# Side-chain requirements of a nanobody against the mannitol operon repressor

The site considered here, on the mannitol operon repressor of *Pseudomonas syringae*, poses a problem of mixed chemistry. Its helices present aliphatic side chains among arginines, histidines and acidic residues, so a binder must cover nonpolar surface without stripping water from polar groups that it cannot then satisfy. All structures and binding effects described below are computed, and none has been measured.

Target sequence: MISGQDNDKLRRLINEFHDESDRGCAVITICVLEEKLLELLEARVPKCSASELRNLAPLGRLSLSVDNAYLVGVLSERNRTEFKQLIKIRNMFAHKPLEGLSFLHHDIIHLCSKLILCDMVDELILEDARHRYVCSVVMLYLSLHHELEELERITELPDRGFVFED

Starting nanobody (VHH): QVKLQQSGGGLVQPGGSLRLSCAASESIENFFMAGWYRQAPGNQRELVATILLDGYPNYADSVKGRFTISRDNAKNTVYLQMNNLEPGDTAVYYCNLVSPVSSNGFESYWGQGTQVTVSS

Modelled complex:
């Protein structure tokens, strides 16, 4: 069972979807995942300033931040792939804000059909695109949160002396 | 361990209505999703309806417009209102709750099943 604080965060995440359009859902979920990813990166790299951390996680460059998280070992290849698929779905909603896109649109349905985390519960059959999307967001969020609790900070490389022999 | 107790169901004539209930042993606010599935003899279990924590529902095409899934957080109960029942709706109905249990998975909890029989 997830801890009480983690359950509250999950409840707040899902409550942000309440009365939200499908576009609002896609935007909010990616914002929440990005925030968790930044926490992961901050906990992983040697201690640094917020501006130095932004070199790994530049604003407006979430796909790059995801790749950098993979490279520093806080994101598995499976979760990297899923995160990028979720970003792709959000980008569809963001690129065409006035076209009334929804989780019923055939292109969105197709992209949601490629999500994999939502399919990892053997007894759960998710055919609805929005259900698939939300499930994968929740699973990714929880996976990132678990990694935050388990990860170790990269050790800063120490300065080495130079030794010359006669 | 979460326990689900189903009630409602029984024998009804075509065109009739039933409401199935699924009471959970703990707060259903902790569950990501709830659902109803059904299984007729000789068939695979099929999805009937699901509802996310935020109240967003999904229905199988065969029941759209006739069935309504809902949840009552105060009573820790999930409902399936079934209207305008047809003989093809005859099956054992199962409720399902899905909870995240770790960063790596979900757990699924099932009720004991409730027979619904629609016969002329």
């Amino acid at each position: 069972m997830i801890s009480g604080q983690d359950n509250d965060k999950l409840r707040r995440l899902i409550n942000e979807f309440h009365d939200e359009s499908d576009r609002g859902c896609a935007v909010i979920t990616i914002c929440v995942l990005e925030e968790k990813l930044l926490e992961l990166l901050e906990a992983r790299v040697p201690k640094c300033s917020a501006s130095e951390l932004r070199n790994l996680a530049p604003l407006g460059r979430l796909s790059l931040s995801v790749d950098n998280a993979y490279l520093v070992g806080v994101l598995s290849e499976r979760n990297r792939t899923e995160f990028k698929q979720l970003i792709k779905i959000r980008n569809m909603f963001a690129h065409k804000p006035l076209e009334g896109l929804s989780f019923l649109h055939h292109d969105i349905i197709h992209l949601c059909s490629k999500l994999i985390l939502c399919d990892m519960v053997d007894e759960l059959i998710l055919e609805d695109a929005r259900h698939r999307y939300v499930c994968s967001v929740v699973m990714l969020y929880l996976s990132l949160h678990h990694e935050l609790e388990e990860l170790e900070r990269i050790t800063e490389l120490p300065d080495r002396g130079f030794v010359f022999e006669d | 361990q979460v326990k689900l107790q189903q009630s409602g169901g029984g024998l009804v004539q075509p065109g009739g209505s039933l409401r199935l209930s699924c009471a959970a042993s703990e707060s259903i606010e902790n569950f990501f999703m709830a659902g109803w599935y059904r299984q007729a003899p000789g068939n695979q279990r099929e999805l009937v309806a699901t509802i996310l924590l935020d109240g967003y529902p999904n229905y199988a095409d065969s029941v759209k417009g006739r069935f309504t899934i809902s949840r009552d957080n105060a009573k820790n109960t999930v409902y399936l209102q079934m209207n305008n029942l047809e003989p093809g709706d005859t099956a054992v109905y199962y409720c399902n709750l899905v909870s995240p249990v770790s960063s790596n998975g979900f757990e699924s909890y099932w009720g004991q099943g409730t027979q619904v029989t629609v016969s002329s």

Residues are numbered sequentially along each chain, not by an antibody convention. Initially, the binder's Phe32 (CDR1), Leu52 (CDR2) and Phe106 (CDR3) cover the target helix running through His131, Val134, Cys135 and Val138, while its Asp54 pairs with target Arg130. Each mutant is built from, and compared with, the working design, meaning the best sequence so far.

## Glu29→Ser, Asn30→Ser, Gly55→Ala and Phe106→Val

These substitutions enhance predicted affinity for the target, and the mutant becomes the working design. In CDR1, Ser30 rests against target Arg11 but gives up the hydrogen bonds of Asn30. Val106 keeps target Val121 and Met139 while releasing Cys135 and Val138, and binder positions 29 and 55 contribute little contact. These local losses do not explain the gain. It may come from a shift in pose, which breaks the Asp54 salt bridge but pairs framework Arg45 with target Glu123.

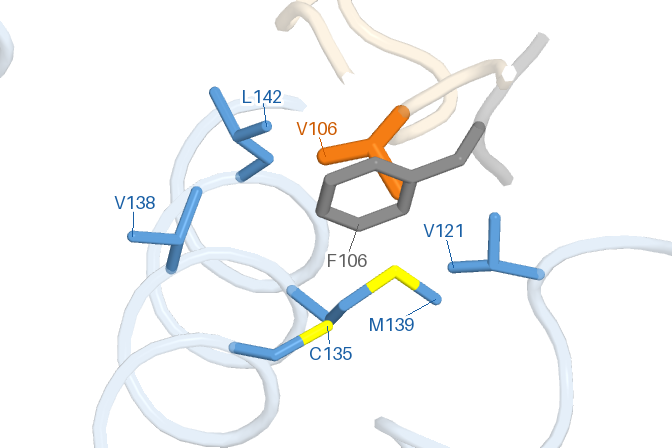
Phe106→Val near target Val121, Cys135, Val138 and Met139, with the old side chain in gray, the new one in orange and target residues in blue. Dashes in these pictures mark polar contacts in a single prediction; the text follows the consensus of the predictions, so the two can differ.

## Glu26→Lys, Ile51→Trp and Ser103→Gly

The predicted outcome for engagement of the target is a loss. Gly103 in CDR3 replaces packing against target His146 with a backbone hydrogen bond, while neither Lys26 nor Trp51 finds a stable partner. The binder moves, separating its Phe32 from target Cys135 and its Arg45 from target Glu123, which may outweigh the new bonding.

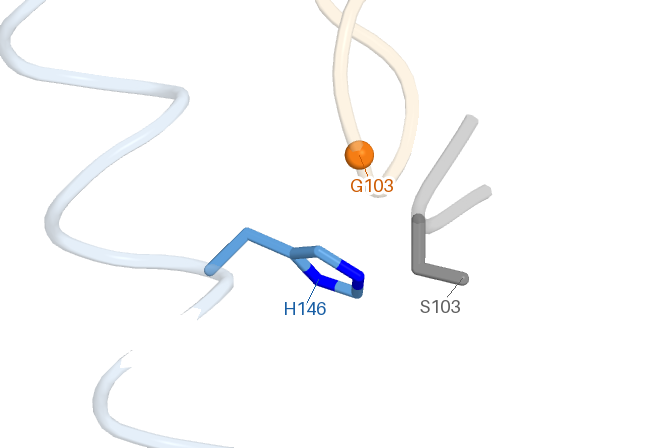
Ser103→Gly beside target His146, with the old binder superimposed on the new pose.

## Ser30→Asp, Tyr56→Trp and Ser99→Arg

As a result of these changes, predicted affinity is neither gained nor lost, and the working design stands. In CDR2, Trp56 exchanges the tyrosine's contacts with target Glu20 and Arg130 for packing against Ile14, His18, His131 and Val134. Binder Asp30 and Arg99 lie by the target's amino terminus. Losses in the shifted pose, including a hydrogen bond from framework Tyr37 to target Ile125, may offset the indole's broader coverage.

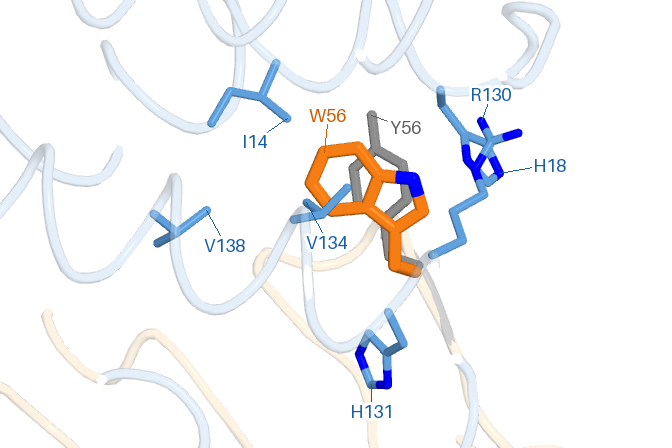
Tyr56→Trp among target Ile14, His18, His131 and Val134, with the old binder superimposed on the new pose.

## Leu53→Ile, Val101→Thr, Ser102→Phe and Ser108→Pro

This combination seems to hurt modelled binding. In CDR3, Phe102 gains packing against target Ile2, Leu142, Ser143 and His146, but Thr101 has no lasting contact and Pro108 cannot donate the serine's hydrogen bond to the backbone of target Asp122. In CDR2, Ile53 trades target His18 for Arg11. The added aromatic surface apparently fails to pay for the accompanying changes.

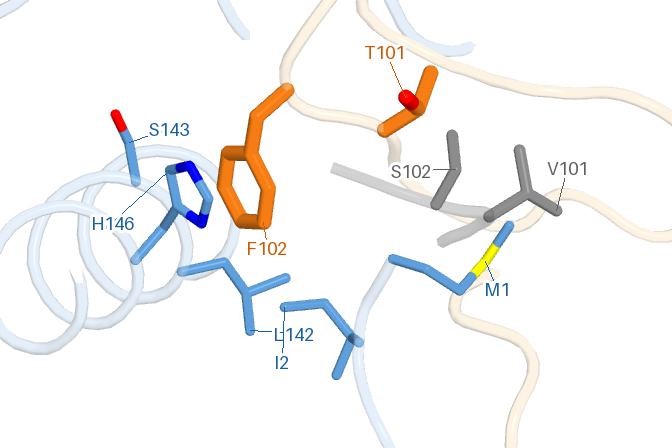
Ser102→Phe and Val101→Thr near target Met1, Ile2, Leu142 and His146, with the old binder overlaid on the new pose.

## Ser29→Arg, Phe32→Tyr, Tyr56→Val and Asn104→Leu

These substitutions greatly reduce predicted affinity. The mutant cannot be placed reliably, so only the former contacts offer clues. Tyr32 adds a hydroxyl to a ring that lay against target Cys135 and Val138, and Val56 removes the phenol that reached target Glu20 and Arg130. Either could be costly, although neither is separable from the other changes.

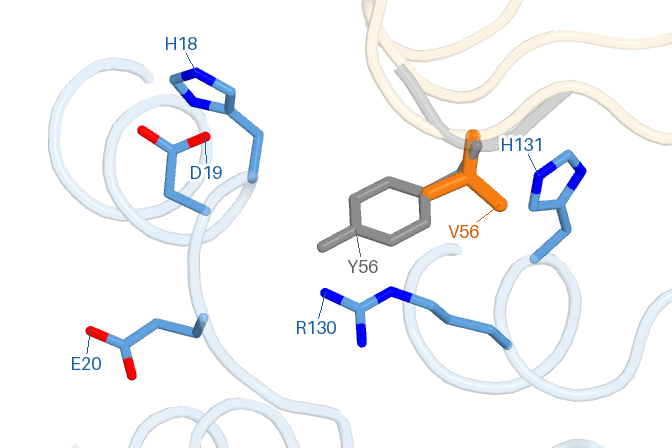
Tyr56→Val near target Glu20, Arg130 and His131, with the mutant placed on the earlier design's pose.

## Leu53→Ser, Ser103→Ala and Asn104→Arg

For engagement of the target, the computed outcome is a loss. Ser53 still meets target Ile14 and forms a hydrogen bond with Asn15, but no longer covers His18. Since Ala103 stays against target His146 and position 104 remains unengaged, the missing leucine surface is the most plausible cause.

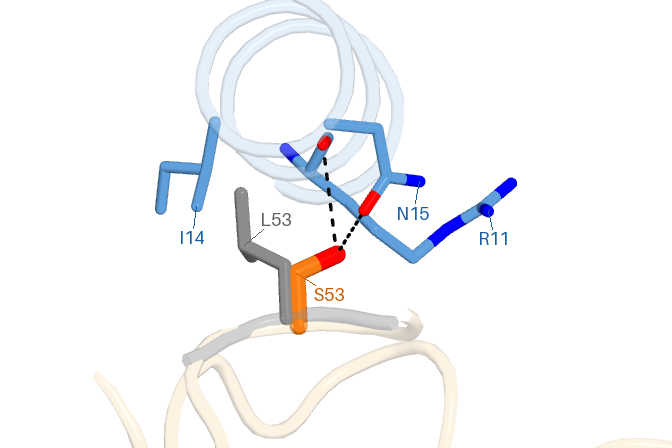
Leu53→Ser beside target Arg11, Ile14 and Asn15, with the old binder overlaid on the new pose.

## Phe32→Gln, Leu53→Asn and Ser102→Tyr

As a result of these substitutions, much predicted affinity is lost, and no dependable bound arrangement emerges. Amides replace hydrophobic side chains that covered target Cys135 and Val138 (from position 32) and Ile14 and His18 (from position 53). Amides are costly to bury without partners, which may explain the result, though Tyr102 could also contribute.

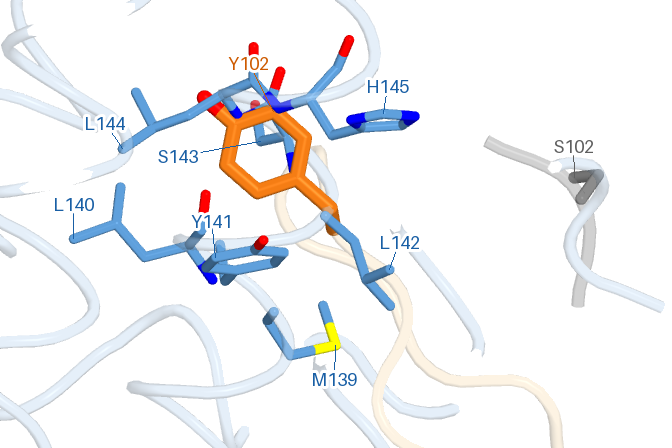
Ser102→Tyr beside the target stretch from Met139 to His145, with the mutant placed on the earlier design's pose.

## Tyr56→Trp, Pro100→Met and Ser103→Ala

This combination seems to help predicted binding greatly, and it is carried forward. In a shifted pose, Trp56 lies against target Ile14, Phe17, His18, Cys25, Arg130 and Val134 and hydrogen-bonds to Asn15. An indole suits such mixed surroundings because it combines a broad nonpolar face with a donor group.

In CDR3, where Pro100 met target Ile2, the flexible Met100 reaches target Met139, Leu142 and Ser143, and its backbone bonds to His146. Ala103 leaves target His146 for Glu147 and makes backbone hydrogen bonds to Arg78 and Ser143. Trp56 and Ala103 each appeared earlier in mutants that brought no gain, so Met100 or the combination may be responsible.

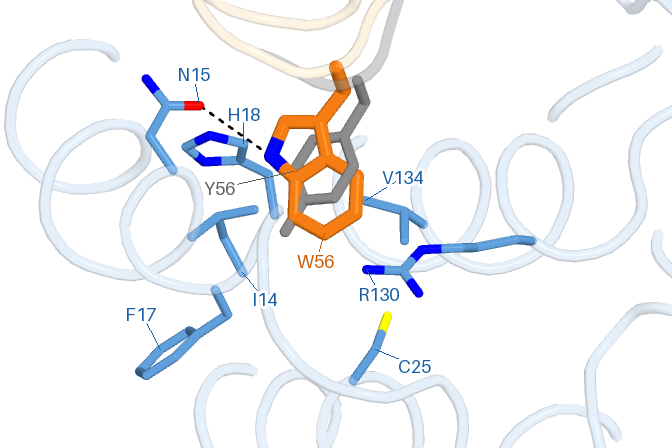
Tyr56→Trp among target Ile14, Asn15, Phe17, His18 and Cys25, with the old binder superimposed on the new pose.

## Met33→Phe, Ala55→Arg and Ala103→Ser

These substitutions are neutral with respect to predicted affinity and are not retained. Position 33 in CDR1 moves from target Leu124 to Val121, Arg55 adds a backbone hydrogen bond to target His18, and Ser103 bonds to target Glu147. Such bonds may do little more than replace those made with water.

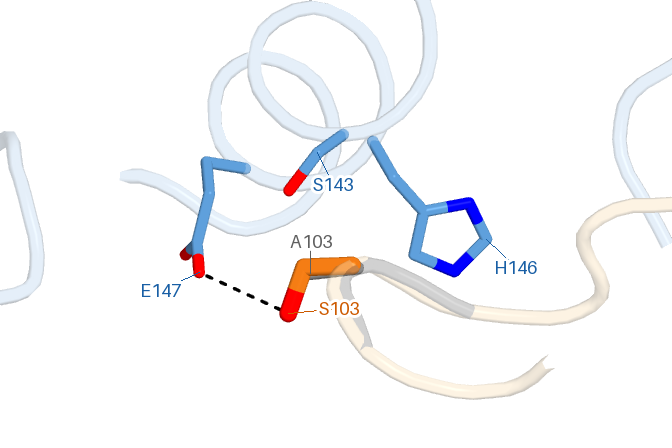
Ala103→Ser beside target Ser143, His146 and Glu147.

## Met33→Leu, Leu52→Ile and Asn104→Asp

The predicted outcome for target engagement is an improvement, making this mutant the working design. Leu33 exchanges target Leu124 for Val121 and Ile125. Ile52 keeps target Val134, Cys135 and Val138 and adds His131. In CDR3, Asp104 forms a salt bridge with target Arg78, which the neutral asparagine only grazed. Closer aliphatic fit and charge pairing may both contribute, but their shares are unresolved.

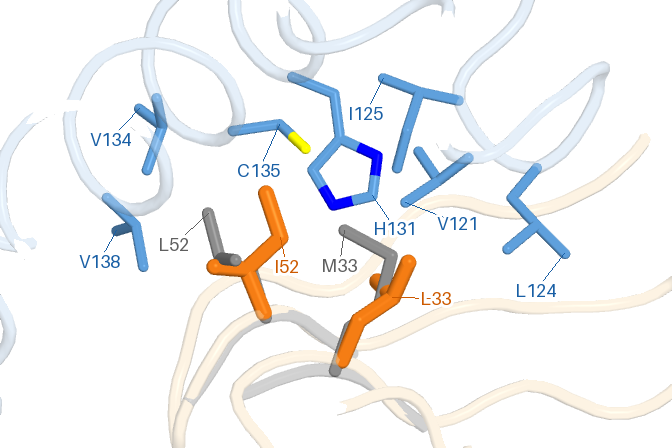
Leu52→Ile and Met33→Leu near target Val121, Ile125, His131, Val134 and Val138.

## Phe32→Asn, Asp54→Ser and Pro57→Gln

With these changes, a large amount of modelled affinity is lost. Phe32 spanned target Val138, Met139 and Leu142, whereas the small, polar Asn32 reaches only Leu142. Ser54 forfeits the salt bridge that Asp54 makes with target Arg11 in the working design, and Gln57 loses only marginal contacts. Hydrophobic and electrostatic losses probably combine.

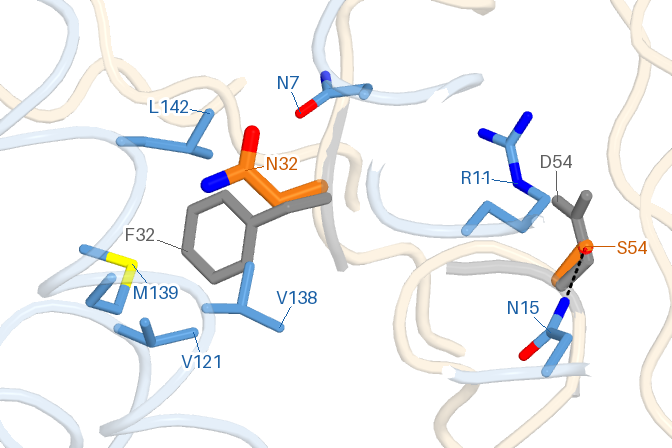
Phe32→Asn and Asp54→Ser near target Arg11, Val138, Met139 and Leu142.

## Thr50→Ile, Ile52→Val and Ser102→Gly

These changes seem to hurt computed binding. In CDR2, Ile50 meets target Ile125 but lacks the hydroxyl to bond with His131, and the shorter Val52 withdraws from target Val134 and Cys135. Gly102 remains peripheral but may loosen CDR3, where the backbone of Met100 loses its bond to target His146. New hydrogen bonds elsewhere apparently do not compensate.

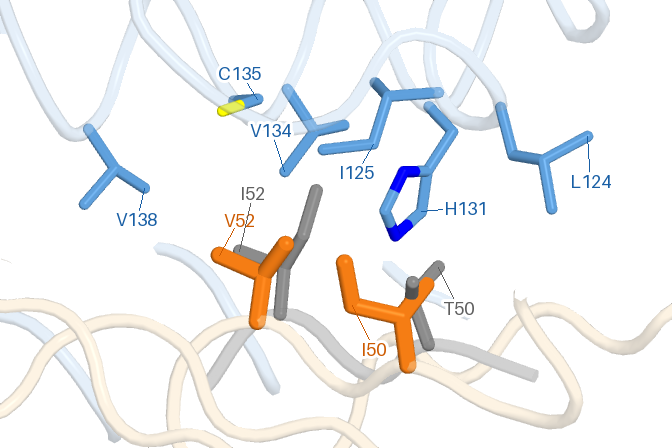
Ile52→Val and Thr50→Ile beside target Ile125, His131, Val134 and Cys135.

## Phe32→Met, Leu53→Ile and Met100→Tyr

These substitutions sharply reduce predicted affinity. Met32 loses target Met139, and Ile53 keeps only target Arg11, where leucine also covered Leu10, Ile14 and Val138. Tyr100 preserves the methionine's packing partners but not its backbone bond to target His146, and Ala103 loses its hold on target Ser143 and Glu147. Shape therefore appears to matter even when nonpolar character is largely conserved.

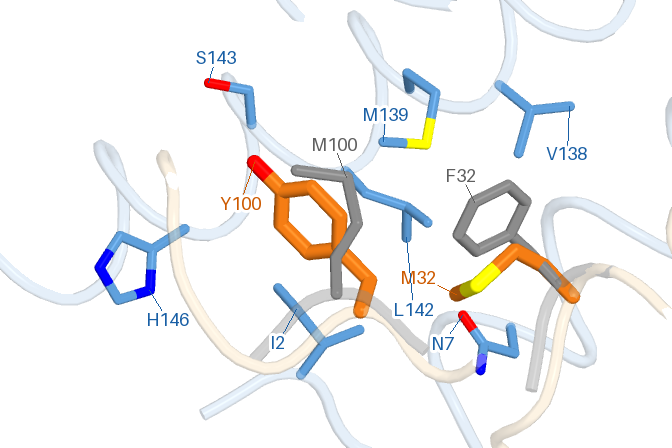
Met100→Tyr and Phe32→Met near target Val138, Met139, Leu142 and His146.

## Phe32→Tyr, Leu33→Tyr and Ser102→Gly

The expected outcome for engagement of the target is a loss. Tyr32 retains the phenylalanine's partners, although its hydroxyl may be unfavorable among them. Tyr33 abandons target Val121 and Ile125, the clearest packing deficit. As in the previous Gly102 mutant, Met100 loses its backbone bond to target His146, suggesting that Ser102 supports the loop indirectly.

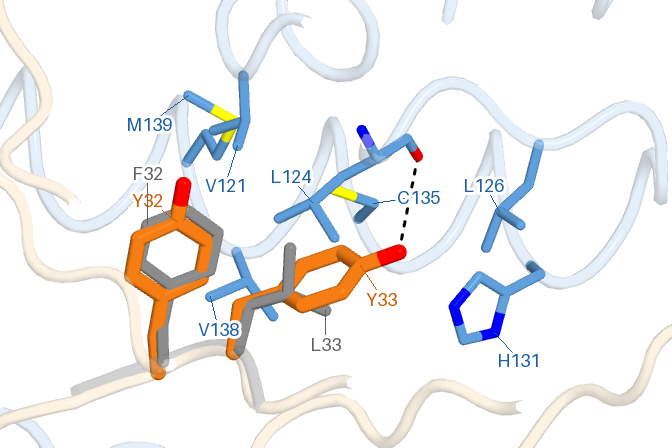
Phe32→Tyr and Leu33→Tyr near target Val121, Leu124, Val138 and Met139.

## Trp56→Tyr, Asn58→Gln, Asp104→Trp and Val106→Leu

As a result of these substitutions, predicted affinity falls. Tyr56 gains target Arg130 and a backbone bond to His131, but lacks the indole's contact with Cys25 and its bond to Asn15. Trp104 removes the salt bridge to target Arg78. Gln58 and Leu106 extend to target Asp128 and Met139, respectively, seemingly without making up the difference.

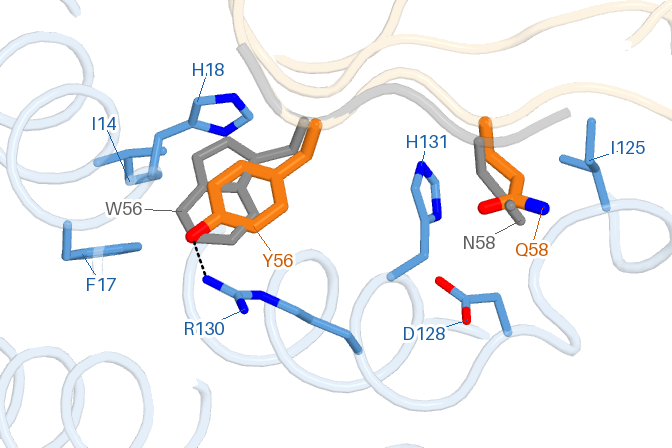
Trp56→Tyr and Asn58→Gln among target Ile14, His18, Asp128, Arg130 and His131.

## Phe32→Trp, Ile52→Val and Leu53→Gly

This combination seems to hurt predicted binding severely. Gly53 has no side chain to replace the leucine's packing, and Val52 loses target Val134, Cys135 and Val138. Trp32 spreads toward target Arg11, Ile14 and Val121 but leaves Leu142. Binder Thr50 also loses its bond to target His131, so a larger CDR1 ring apparently cannot rescue a depleted CDR2.

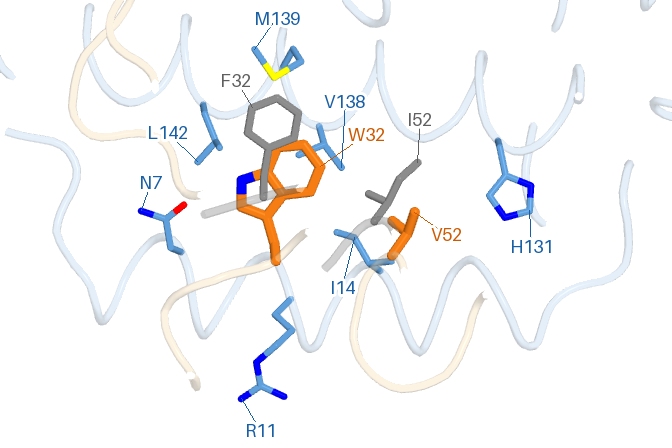
Phe32→Trp and Ile52→Val near target Arg11, Ile14, His131 and Val138.

## Ser30→Gly, Ile52→Ala and Ala103→Asp

These substitutions greatly reduce computed affinity. Ala52 merely brushes target Val134, uncovering the helix face that isoleucine filled. Asp103 loses the alanine's contacts with target Arg78, Ser143 and Glu147, perhaps because the glutamate repels it. Gly30, like the serine before it, makes only glancing contact.

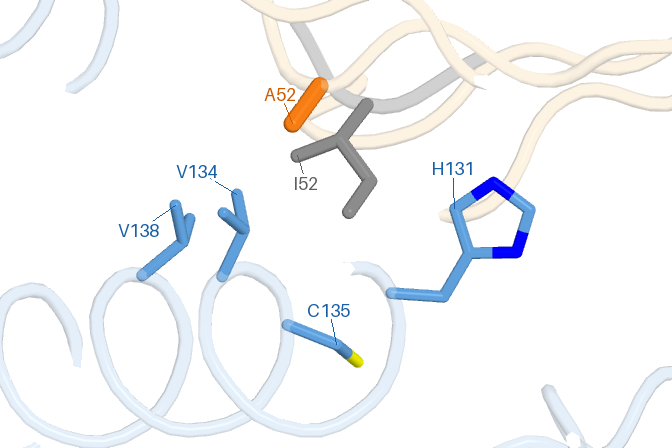
Ile52→Ala opposite target His131, Val134, Cys135 and Val138.

## Thr50→Leu, Trp56→Glu and Asn58→Arg

The modelled outcome for target engagement is a loss. Glu56 makes a backbone bond to target His131 but reproduces none of the indole's packing, and Leu50 sacrifices the threonine's bond to that histidine. Arg58 reaches target Asp128 without forming a salt bridge, probably too little compensation.

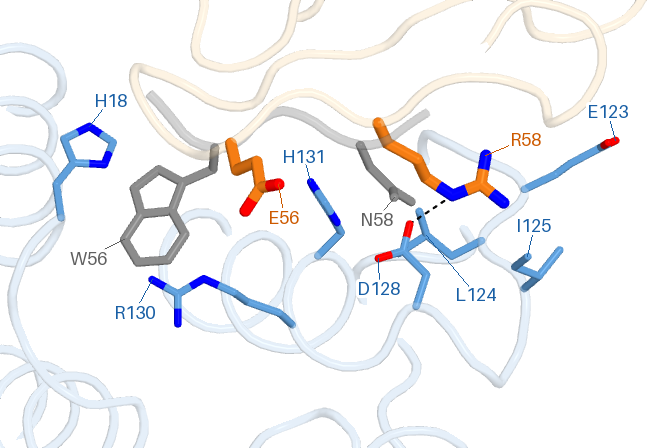
Trp56→Glu and Asn58→Arg near target His18, Asp128, Arg130 and His131.

## The resulting design and the preferences of the site

The best design overall is the mutant that introduces Leu33, Ile52 and Asp104. It inherits Ser29, Ser30, Ala55 and Val106, together with Trp56, Met100 and Ala103. It is predicted to bind far better than the starting nanobody, through a confidently modelled interface.

Final sequence: QVKLQQSGGGLVQPGGSLRLSCAASESISSFFLAGWYRQAPGNQRELVATIILDAWPNYADSVKGRFTISRDNAKNTVYLQMNNLEPGDTAVYYCNLVSMVSADGVESYWGQGTQVTVSS

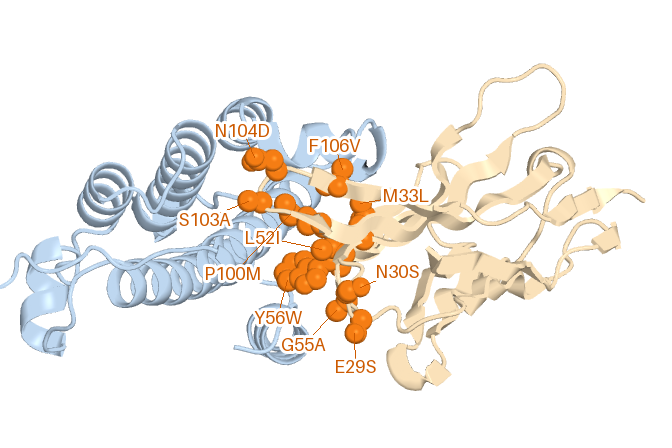
The final complex, with the target in pale blue, the binder in pale orange and side chains that differ from the start as orange spheres.

The predictions favor a closely fitted hydrophobic center, although substitutions are always made in groups and each positional preference is an inference. The binder supplies phenylalanine at 32 for target Val138, Met139 and Leu142, isoleucine at 52 for the helix face from His131 to Val138, and leucine at 53 for Leu10, Arg11 and Ile14. Tryptophan at 56 suits the mixed surface around target Asn15, His18 and Cys25. Leu33 covers target Val121 and Ile125, while framework Tyr37 and Leu47 cover target Leu124.

In CDR3, the favored arrangement places flexible methionine at 100 against target Met139 and Leu142, with a small, uncharged residue at 103 whose backbone can bond to target Arg78 and Ser143. Polar side chains are favored where they have a definite partner: Thr50 with target His131, Asp54 with target Arg11, and Asp104 with target Arg78.

The same predictions argue against polar replacements at binder positions 32 and 53, smaller side chains at 52, 53 and 56, aliphatic replacements at 50 and a negative charge at 103. Extra bulk or hydrogen bonding at the rim is not expected to repay a loss of packing at the center.